The target here is a PrtN-family protein from Pseudomonas oryzihabitans, possibly just one domain of it. Proteins of this family are known as activators of the genes for pyocins, the toxins Pseudomonas uses against its relatives.

Target sequence: MNTLDQLRRAFDTPTPTITQVREKFFPNLQTDKYLLRLIRAGKVQLKADKLWDSPKSPYVVHLTDLAAFLDARAGQHQAPTAAAPDAAA

The site is mostly helical, with loops at its edges. Its greasy part is made by L7, A10, F25, F26, L29, L38, F69 and L70. Around that sit positive charges (K24, K43, R73), one acid (D71) and polar residues such as Q6, N28, Q76 and H77. So a binder meets a nonpolar surface with a largely basic rim.

The binder is a nanobody, numbered straight along the chain rather than by an antibody scheme.

Starting binder: QVQLVETGGGLVQPGGSLKLSCAASGSISNAFGAGWYRQAPGKQRELVATMYAGGYTFSEDSVKGRFTISRDNAKNTVYLQMNSLKPEDTAVYYCNADILSDGLRRYWGQGTQVTVSS

Folding the sequences together gives this model.
Amino acid sequence: MNTLDQLRRAFDTPTPTITQVREKFFPNLQTDKYLLRLIRAGKVQLKADKLWDSPKSPYVVHLTDLAAFLDARAGQHQAPTAAAPDAAA
Amino acid sequence: QVQLVETGGGLVQPGGSLKLSCAASGSISNAFGAGWYRQAPGKQRELVATMYAGGYTFSEDSVKGRFTISRDNAKNTVYLQMNSLKPEDTAVYYCNADILSDGLRRYWGQGTQVTVSS
Repeated sequence: MNTLDQLRRAFDTPTPTITQVREKFFPNLQTDKYLLRLIRAGKVQLKADKLWDSPKSPYVVHLTDLAAFLDARAGQHQAPTAAAPDAAA
Repeated sequence: QVQLVETGGGLVQPGGSLKLSCAASGSISNAFGAGWYRQAPGKQRELVATMYAGGYTFSEDSVKGRFTISRDNAKNTVYLQMNSLKPEDTAVYYCNADILSDGLRRYWGQGTQVTVSS
């Protein structure tokens, strides 16, 4: 089962709110605003979009973008060799 | 700075079990994700299993039903219970933590050898 299929089981919507995502993956962050600030600053490389053009519109995350984010974090197993062995030929 | 130390590797016969431990020198309660990767001779490092902070887990299809990831936040330790081991599971197993502070930063252990051979 790929990442997107697993996320579809975890969320009842293709566009969970930033709150729903924070509760599952970033529960130590106390507010959605703080998570959104990290996203805007590029410190969490996840895309969040407003549903409509209003200050009151919720931010959502598309499951395809969330899956790509999780896969990118998993693919970073090829980190520089300073701390861990690497199979690089 | 977080240091990760793996233990519990060794030589085991096919069908056997091992439990790997990864002790962290600092708190991993803030970890976005913590888990295990492995690297077999001549192959690229691959994800085995990861657990995200909300308890959601992902694992590679080849180990589903045989390997179980868990963690004990009080001990700052992540575990990998490996059952029904096969020769194809032979690899160096690396602990990994992806820690969120000002941004996401990834930490790696030095690895522990698991050898499955009759």

In the starting model, binder F32 (CDR1) and Y52, Y56 and F58 (CDR2) cover much of the nonpolar surface, while CDR3 supplies L100 and L104 plus two acids, D98 and D102, that pair with target R73 and K43. Every structure and every verdict below is computed; nobody has measured an affinity here. The starting design is the first incumbent, and each trial is judged against whichever design holds that place at the time.

## Trial 1: F58H with G103W

F58 sits in CDR2 and packs against target T3 and Q6. G103, in CDR3, only grazes target K43. One replacement puts a polar ring at 58, the other a large aromatic at 103.

Predicted status of the F58H and G103W pair: affinity strongly diminished versus the incumbent, which stays in place. The model finds no reliable placement for either new side chain, so there are no new contacts to read. Histidine is more polar than phenylalanine, which may suit this spot poorly, but the bulky W103 could equally be to blame.

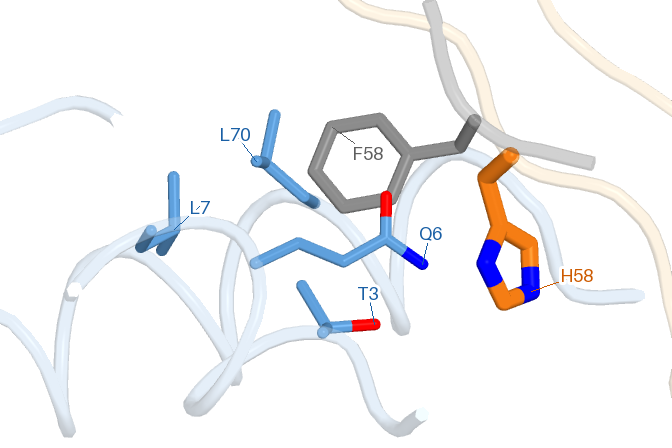
Close-up of F58H, with the old side chain in gray, the new one in orange and target residues T3, Q6, L7 and L70 in blue. Dashes in these pictures mark polar contacts in a single prediction; some don't hold up in repeat predictions, and the text doesn't count them.

## Trial 2: A53N

A53 is a small CDR2 residue resting on target P27. Asparagine is larger and can hydrogen-bond.

Put simply, A53N is predicted to make this binder stick to the target about as well as before, and the incumbent is kept. In the model the binder shifts a little. N53 now packs on target F25 and its side chain hydrogen-bonds to that residue's backbone. Y52 gains side-chain hydrogen bonds to the backbone of target L70 and A74, and T57 gains a backbone one to Q6, while F58 no longer packs on Q6. The extra bonds bring no predicted gain, and the contacts alone don't explain why.

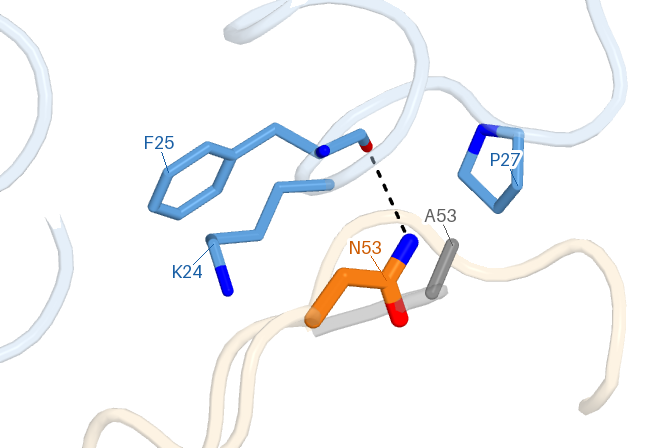
Close-up of A53N, showing target residues K24, F25 and P27.

## Trial 3: F58Y with D102G

F58 again starts out against target T3 and Q6. D102, in CDR3, packs on target K43 and forms a salt bridge with it. The replacements add a hydroxyl at 58 and remove the side chain, charge included, at 102.

Of the two, the incumbent and the F58Y/D102G variant, the better predicted binder is the incumbent, and it carries on. Neither new residue is placed with confidence. Losing an acid that faces a lysine is a plausible cost, though the trial can't separate it from the effect of the tyrosine.

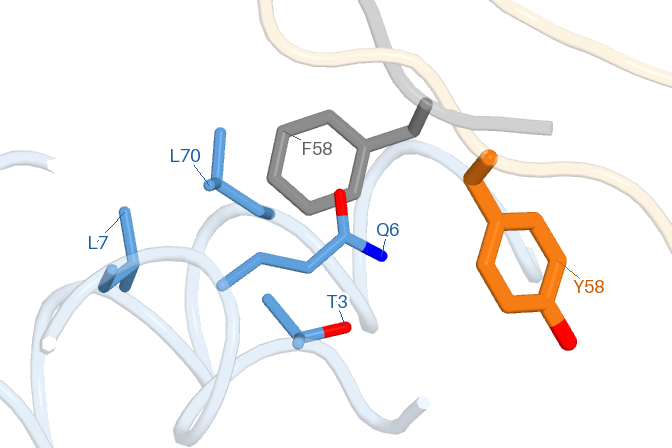
Close-up of F58Y, showing target residues T3, Q6, L7 and L70.

## Trial 4: Y56R with G103R

Y56 lies in the middle of CDR2 and packs on target Q6, A10 and F25. G103 has only its slight touch on K43. Both replacements bring in a positive charge.

In the model, Y56R with G103R renders the binder far less sticky toward the target, so the incumbent stands. Neither arginine gets a trustworthy position. The likely trouble is charge: R56 would sit at a partly nonpolar patch, and R103 would sit near a lysine. Which one hurts more is unknown.

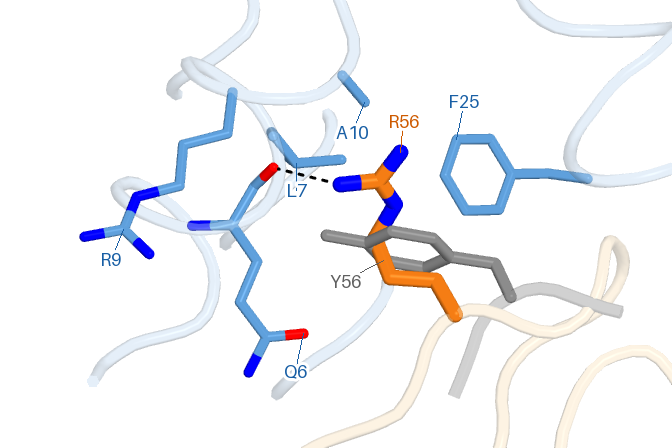
Close-up of Y56R, showing target residues Q6, L7, R9, A10 and F25.

## Trial 5: F32S with S101R

F32 is the main CDR1 contact, packed on target F25, F26, F69 and L70. S101, in CDR3, just brushes target Y34. The replacements put a small polar residue at 32 and a long charged one at 101.

Here is the predicted call for F32S with S101R: binding is down, and by a lot. The incumbent remains. Neither new side chain is placed reliably. Serine can't fill the space of a phenylalanine among three aromatics and leucines, so F32S is a reasonable suspect, but S101R came with it and can't be cleared.

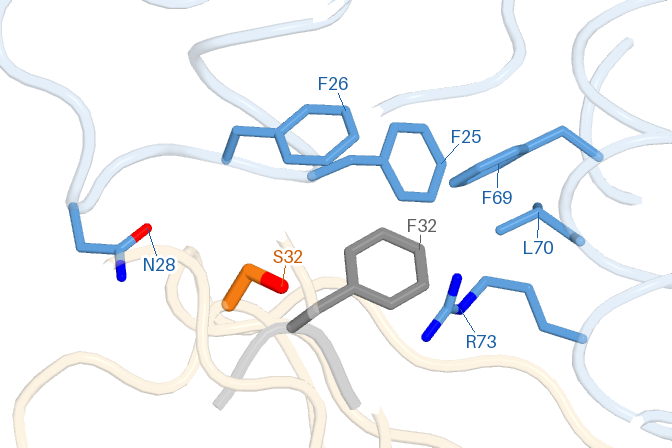
Close-up of F32S, showing target residues F25, F26, N28, F69, L70 and R73.

## Trial 6: S101K with R106T

S101 has that same faint touch on target Y34. R106, near the end of CDR3, packs on target Q76, and its side chain hydrogen-bonds to the backbone of R73, although its charge also sits close to R73's like charge.

The S101K/R106T variant is predicted to lose affinity for the target, and the incumbent is kept. K101 finds no lasting partner on the target. T106 hydrogen-bonds to R73 and packs on H77, but no longer reaches Q76. Removing the like charge next to R73 might look helpful, yet the pair loses overall; threonine's shorter reach may be part of the reason.

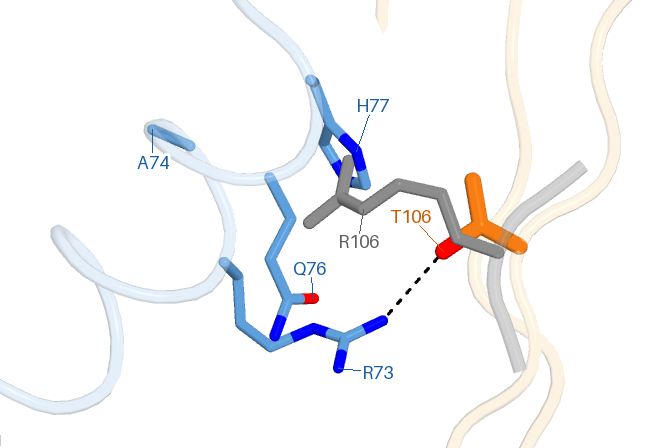
Close-up of R106T, showing target residues R73, A74, Q76 and H77.

## Trial 7: Y56N with G103L

Y56 is back to its contacts with target Q6, A10 and F25, and G103 to its light touch on K43. This time 56 becomes small and polar, and 103 becomes greasy.

Predicted status of Y56N with G103L: affinity heavily diminished versus the incumbent, which holds its place. Neither new residue settles into a dependable pose. Asparagine offers less nonpolar surface than tyrosine to a residue like F25, which could explain the loss, though L103 may contribute.

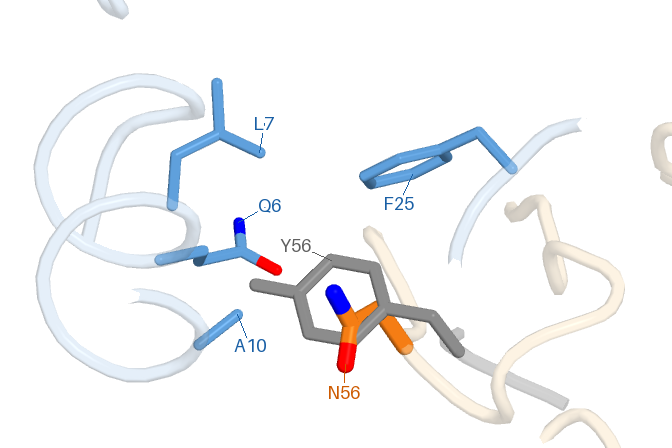
Close-up of Y56N, showing target residues Q6, L7, A10 and F25.

## Trial 8: L100F with R106Y

L100, in CDR3, sits among target F26, L29 and L38. R106 holds the backbone of R73 and packs on Q76. Both positions receive an aromatic ring.

Put simply, L100F with R106Y is predicted to make this binder stick to the target much less tightly, and the incumbent goes forward unchanged. Neither ring is confidently placed. The extra bulk at 100 may not fit where leucine did, but R106 was lost at the same time, so the blame stays shared.

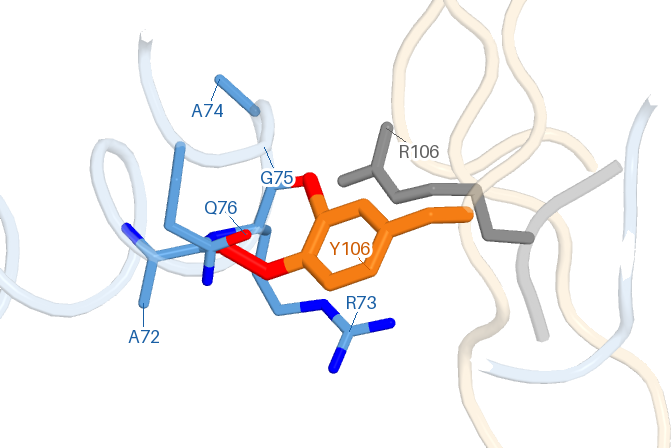
Close-up of R106Y, showing target residues A72, R73, A74, G75 and Q76.

## Trial 9: G33A with F58I

G33, in CDR1, has no lasting contact with the target. F58 packs on target T3 and Q6. The first replacement adds one methyl group; the second trades a flat ring for a branched aliphatic chain.

Of the two, the incumbent and the G33A/F58I variant, the better predicted binder is the variant, and it becomes the new incumbent. A33 still doesn't touch the target, and I58 packs on Q6 only. So the listed contacts shrink while the prediction improves, and they don't explain the result. Isoleucine keeps 58 nonpolar, but G33A could also be helping.

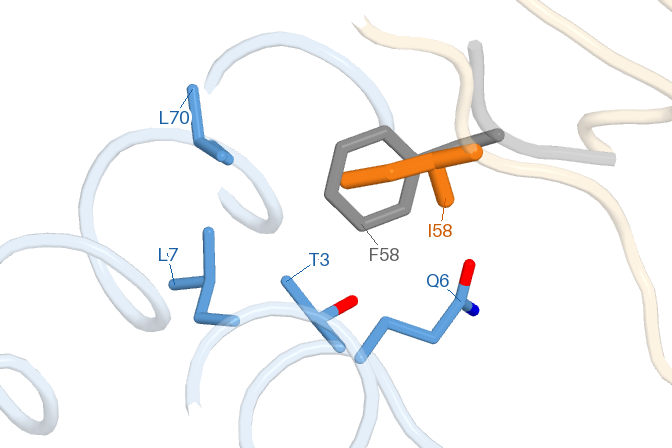
Close-up of F58I, showing target residues T3, Q6, L7 and L70.

## Trial 10: Y56I

In the new incumbent, Y56 packs on target Q6, L7, A10, K24 and F25, and its side chain hydrogen-bonds to the backbone of Q6. Isoleucine can't make that bond and is smaller.

In the model, Y56I renders the binder stickier toward the target, and the variant takes over as incumbent. I56 keeps Q6, L7 and F25. Nearby, Y52 gains side-chain hydrogen bonds to the backbone of L70 and A74, and A53 moves from P27 to F25. This is a single replacement, so the gain belongs to it. A compact nonpolar side chain seems to suit the L7 and F25 patch, perhaps by letting its neighbors settle better.

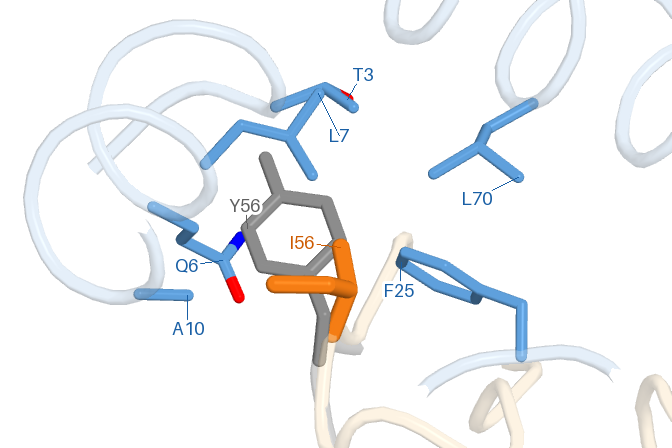
Close-up of Y56I, with the old binder laid onto the new pose, showing target residues T3, Q6, L7, A10, F25 and L70.

## Trial 11: G54Y with L104E

G54, in CDR2, pairs backbone to backbone with target K24. L104, in CDR3, packs on target F69 and R73. The replacements add a large ring at 54 and an acid at 104.

Here is the predicted call for G54Y with L104E: binding is down, and the incumbent stays. Y54 packs on K24, but the backbone pairing is gone. E104 makes only slight contact with K43 and R73. L100 picks up R73 but leaves L29 and L38, and D102 no longer packs on K43. Glutamate near two basic residues sounds attractive on charge, yet it gives up leucine's nonpolar packing on F69, a likely cost. G54Y may share it.

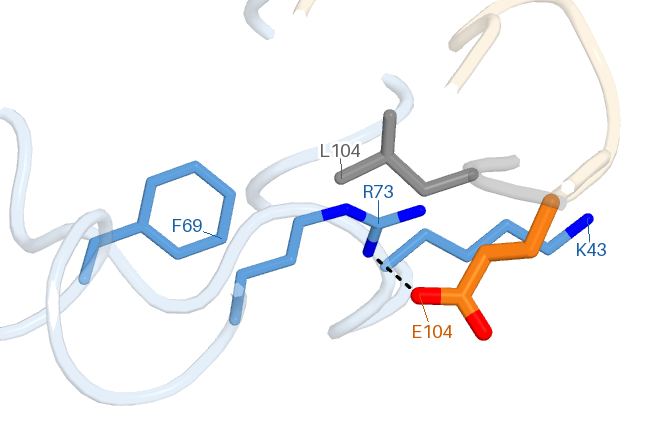
Close-up of L104E, showing target residues K43, F69 and R73.

## Trial 12: L100F

L100 packs on target F26, L29 and L38, and its backbone hydrogen-bonds to N28. Here the phenylalanine is tested on its own.

The L100F variant is predicted to lose affinity for the target, so the incumbent is retained. F100 still packs on L29 and L38 but loses F26 and the bond to N28, and D102 stops packing on K43. The larger ring probably fits this spot less well than leucine.

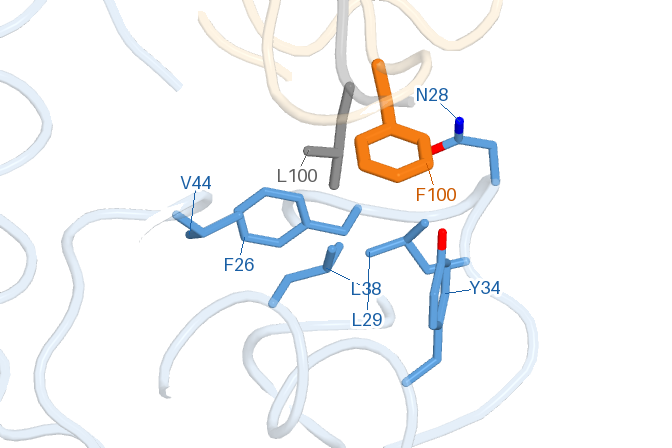
Close-up of L100F, showing target residues F26, N28, L29, Y34, L38 and V44.

## Trial 13: I58M

In the current incumbent, I58 packs on target L70, D71 and A74. Methionine is also nonpolar, but longer and unbranched.

Predicted status of I58M: affinity diminished versus the incumbent, which is kept. M58 packs on T3 instead, losing all three earlier partners. F32 gains a contact with R73, while Y52 loses its hydrogen bond to the backbone of A74. The flexible chain is probably a poorer match here than compact isoleucine.

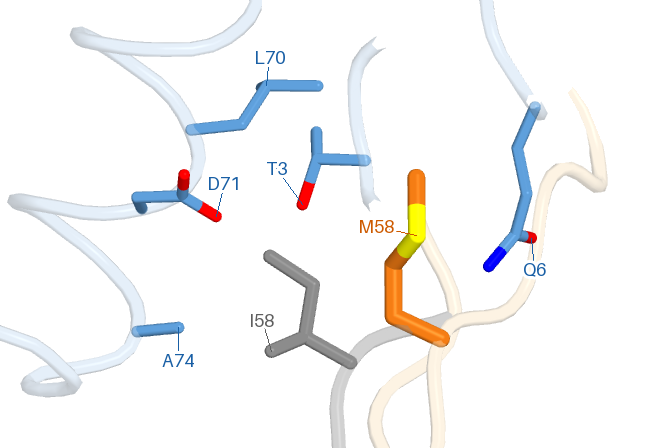
Close-up of I58M, showing target residues T3, Q6, L70, D71 and A74.

## Trial 14: T57I with I58F

T57 hydrogen-bonds through its backbone to target Q6. I58 packs on L70, D71 and A74. The second replacement brings back the phenylalanine of the starting design.

Put simply, T57I with I58F is predicted to make this binder stick to the target less tightly, and the incumbent continues. I57 keeps the bond to Q6, as a backbone contact can. F58 keeps only L70, Y52 loses its bond to A74, and A53 gains P27. The shrunken contact at 58 fits the loss, but T57I isn't ruled out.

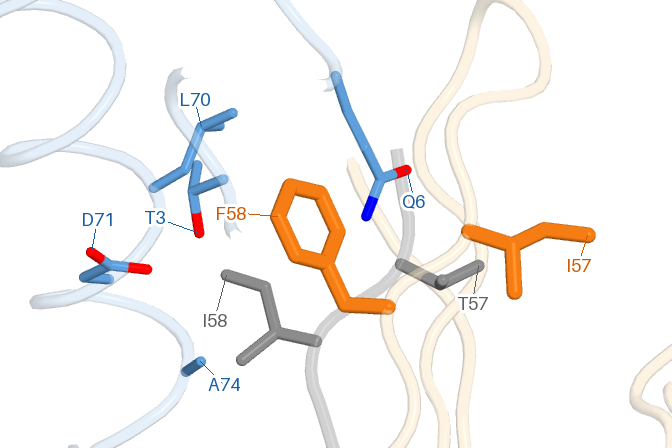
Close-up of I58F and T57I, showing target residues T3, Q6, L70, D71 and A74.

## Trial 15: Y52W with L100V

Y52 packs on target F25 and L70, with side-chain hydrogen bonds to the backbone of L70 and A74. L100 packs on F26, L29 and L38 and bonds to N28 through its backbone. One side chain grows, the other shrinks.

Of the two, the incumbent and the Y52W/L100V variant, the better predicted binder is the incumbent, which stays. W52 packs on F25, L70 and A74 but loses both hydrogen bonds. V100 keeps F26, L29 and the N28 bond but loses L38. I58 lets go of L70 and A74, D102 no longer packs on K43, and A53 gains P27. Valine's shorter side chain may explain the lost L38 contact; the overall drop can't be assigned to either replacement.

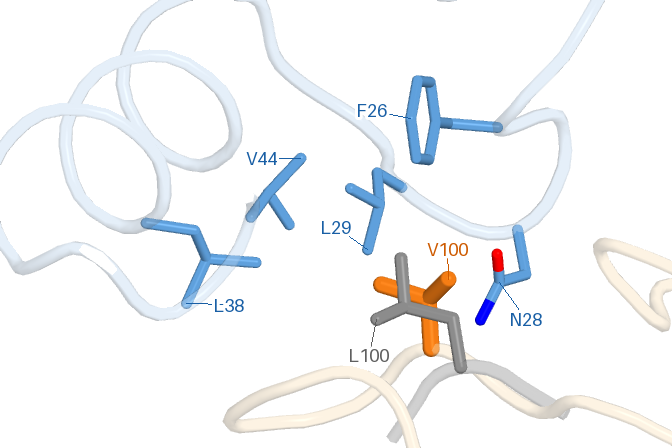
Close-up of L100V, showing target residues F26, N28, L29, L38 and V44.

## Trial 16: G54H with I56R

G54 pairs backbone to backbone with target K24, and I56 packs on Q6, L7 and F25. Both replacements are bulkier or more polar than what they displace.

In the model, G54H with I56R renders the binder far less sticky toward the target, and the incumbent holds. Neither residue is placed reliably. Putting a charge where isoleucine met L7 and F25 is a likely problem, with G54H a possible partner in it.

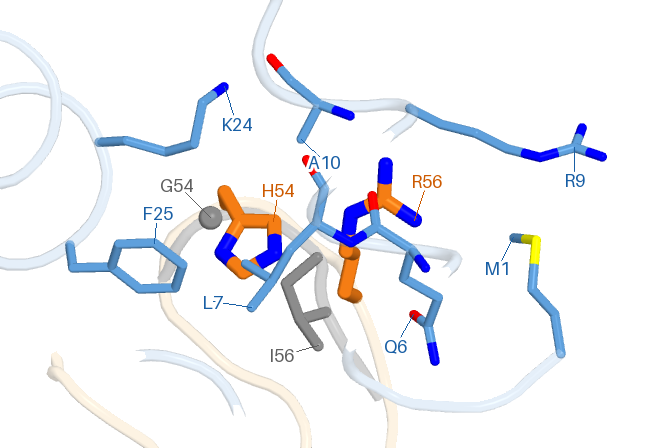
Close-up of I56R and G54H, with the variant laid onto the earlier design's pose, showing target residues M1, Q6, L7, R9, A10, K24 and F25.

## Trial 17: G55Y

G55, in CDR2, barely meets target Q6. Tyrosine adds a ring and a hydroxyl.

Here is the predicted call for G55Y: binding is about flat, and the incumbent is kept. Y55 packs on A10 and hydrogen-bonds to K24, and L100 gains V44, but G54 loses its backbone pairing with K24. The new contacts and the lost one may roughly cancel.

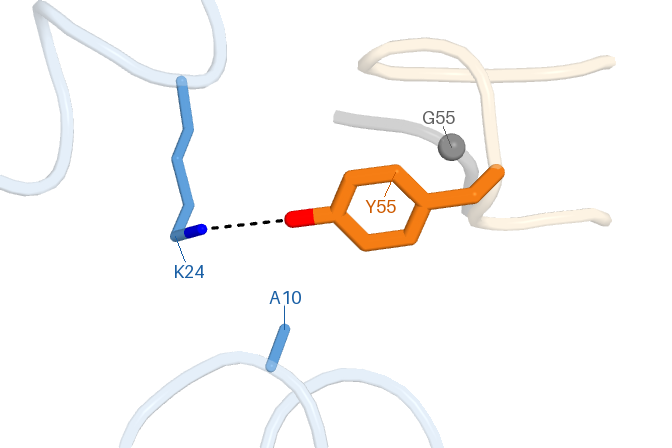
Close-up of G55Y, showing target residues A10 and K24.

## Trial 18: Y52F with A53N

Y52 packs on target F25 and L70 and hydrogen-bonds to the backbone of L70 and A74. A53 packs on F25. The first replacement removes only a hydroxyl; the second is the asparagine from trial 2, now in a different background.

The Y52F/A53N variant is predicted to gain affinity for the target, and it becomes the incumbent. F52 gives up both hydrogen bonds but packs on F25, L70, R73 and A74. N53 touches F25 and P27. F32 gains R73 and T50 gains A74, while G54 loses its pairing with K24. Wider packing around a fully nonpolar ring may outweigh the lost bonds, but the two replacements were never separated in this background.

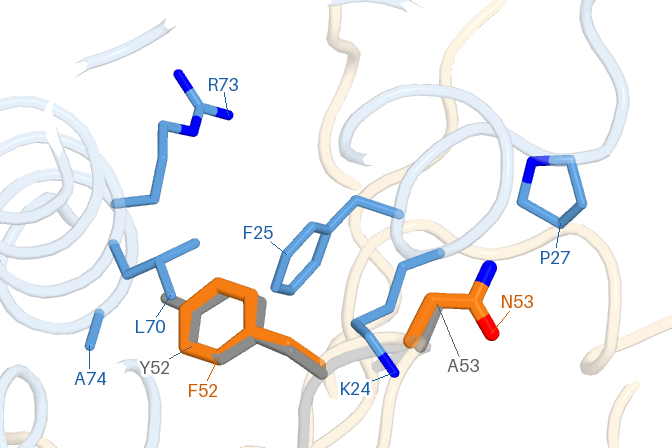
Close-up of Y52F and A53N, showing target residues K24, F25, P27, L70, R73 and A74.

## Where it ends up

The overall best is the trial 18 design, which differs from the start by G33A, Y52F, A53N, Y56I and F58I. It is predicted to bind far better than the starting nanobody.

Final binder: QVQLVETGGGLVQPGGSLKLSCAASGSISNAFAAGWYRQAPGKQRELVATMFNGGITISEDSVKGRFTISRDNAKNTVYLQMNSLKPEDTAVYYCNADILSDGLRRYWGQGTQVTVSS

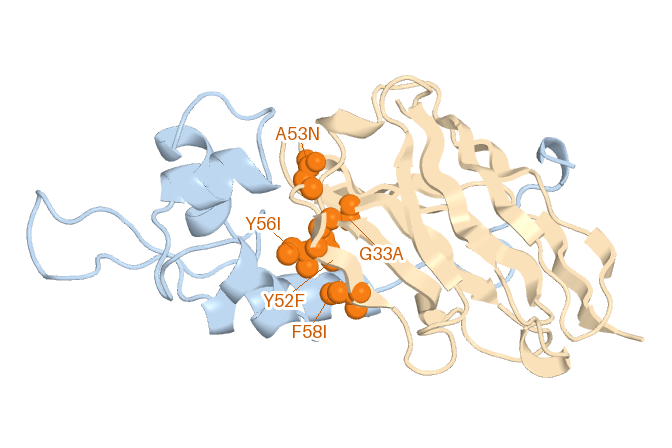
The whole final complex, with the target in pale blue, the binder in pale orange and the side chains that differ from the start as orange spheres.

## What this target wants from a binder

The predictions favor a nonpolar CDR2 against the target's F25, L70 and L7. Position 56 gives the clearest lesson: isoleucine beats tyrosine on its own, while every variant with arginine or asparagine there falls far behind, always with a second replacement present. At 58, isoleucine is favored; methionine alone is worse, and phenylalanine, tyrosine and histidine all appear in losing pairs. At 52, phenylalanine appears in a winning pair and tryptophan in a losing one, so a mid-sized ring is the safer choice. Position 53 tolerates asparagine.

In CDR3, keep leucine at 100: phenylalanine alone is worse, and valine loses in a pair. Leucine at 104 and phenylalanine at 32 also look worth keeping, though their replacements were tested only in company. The acids at 98 and 102 suit the target's R73 and K43; D98 was never varied, and D102 was lost only alongside another change. R106 is best left alone despite its like-charged neighbor, since both pairs that replaced it did worse.

What to avoid, then, is charge or small polar groups in the CDR2 patch, and swapping L100 for something bulkier or shorter. Adding bulk at glycine 54 has no success behind it, and at 55 it gains nothing. Hydrogen bonds are no guarantee either: two of the favored steps give some up.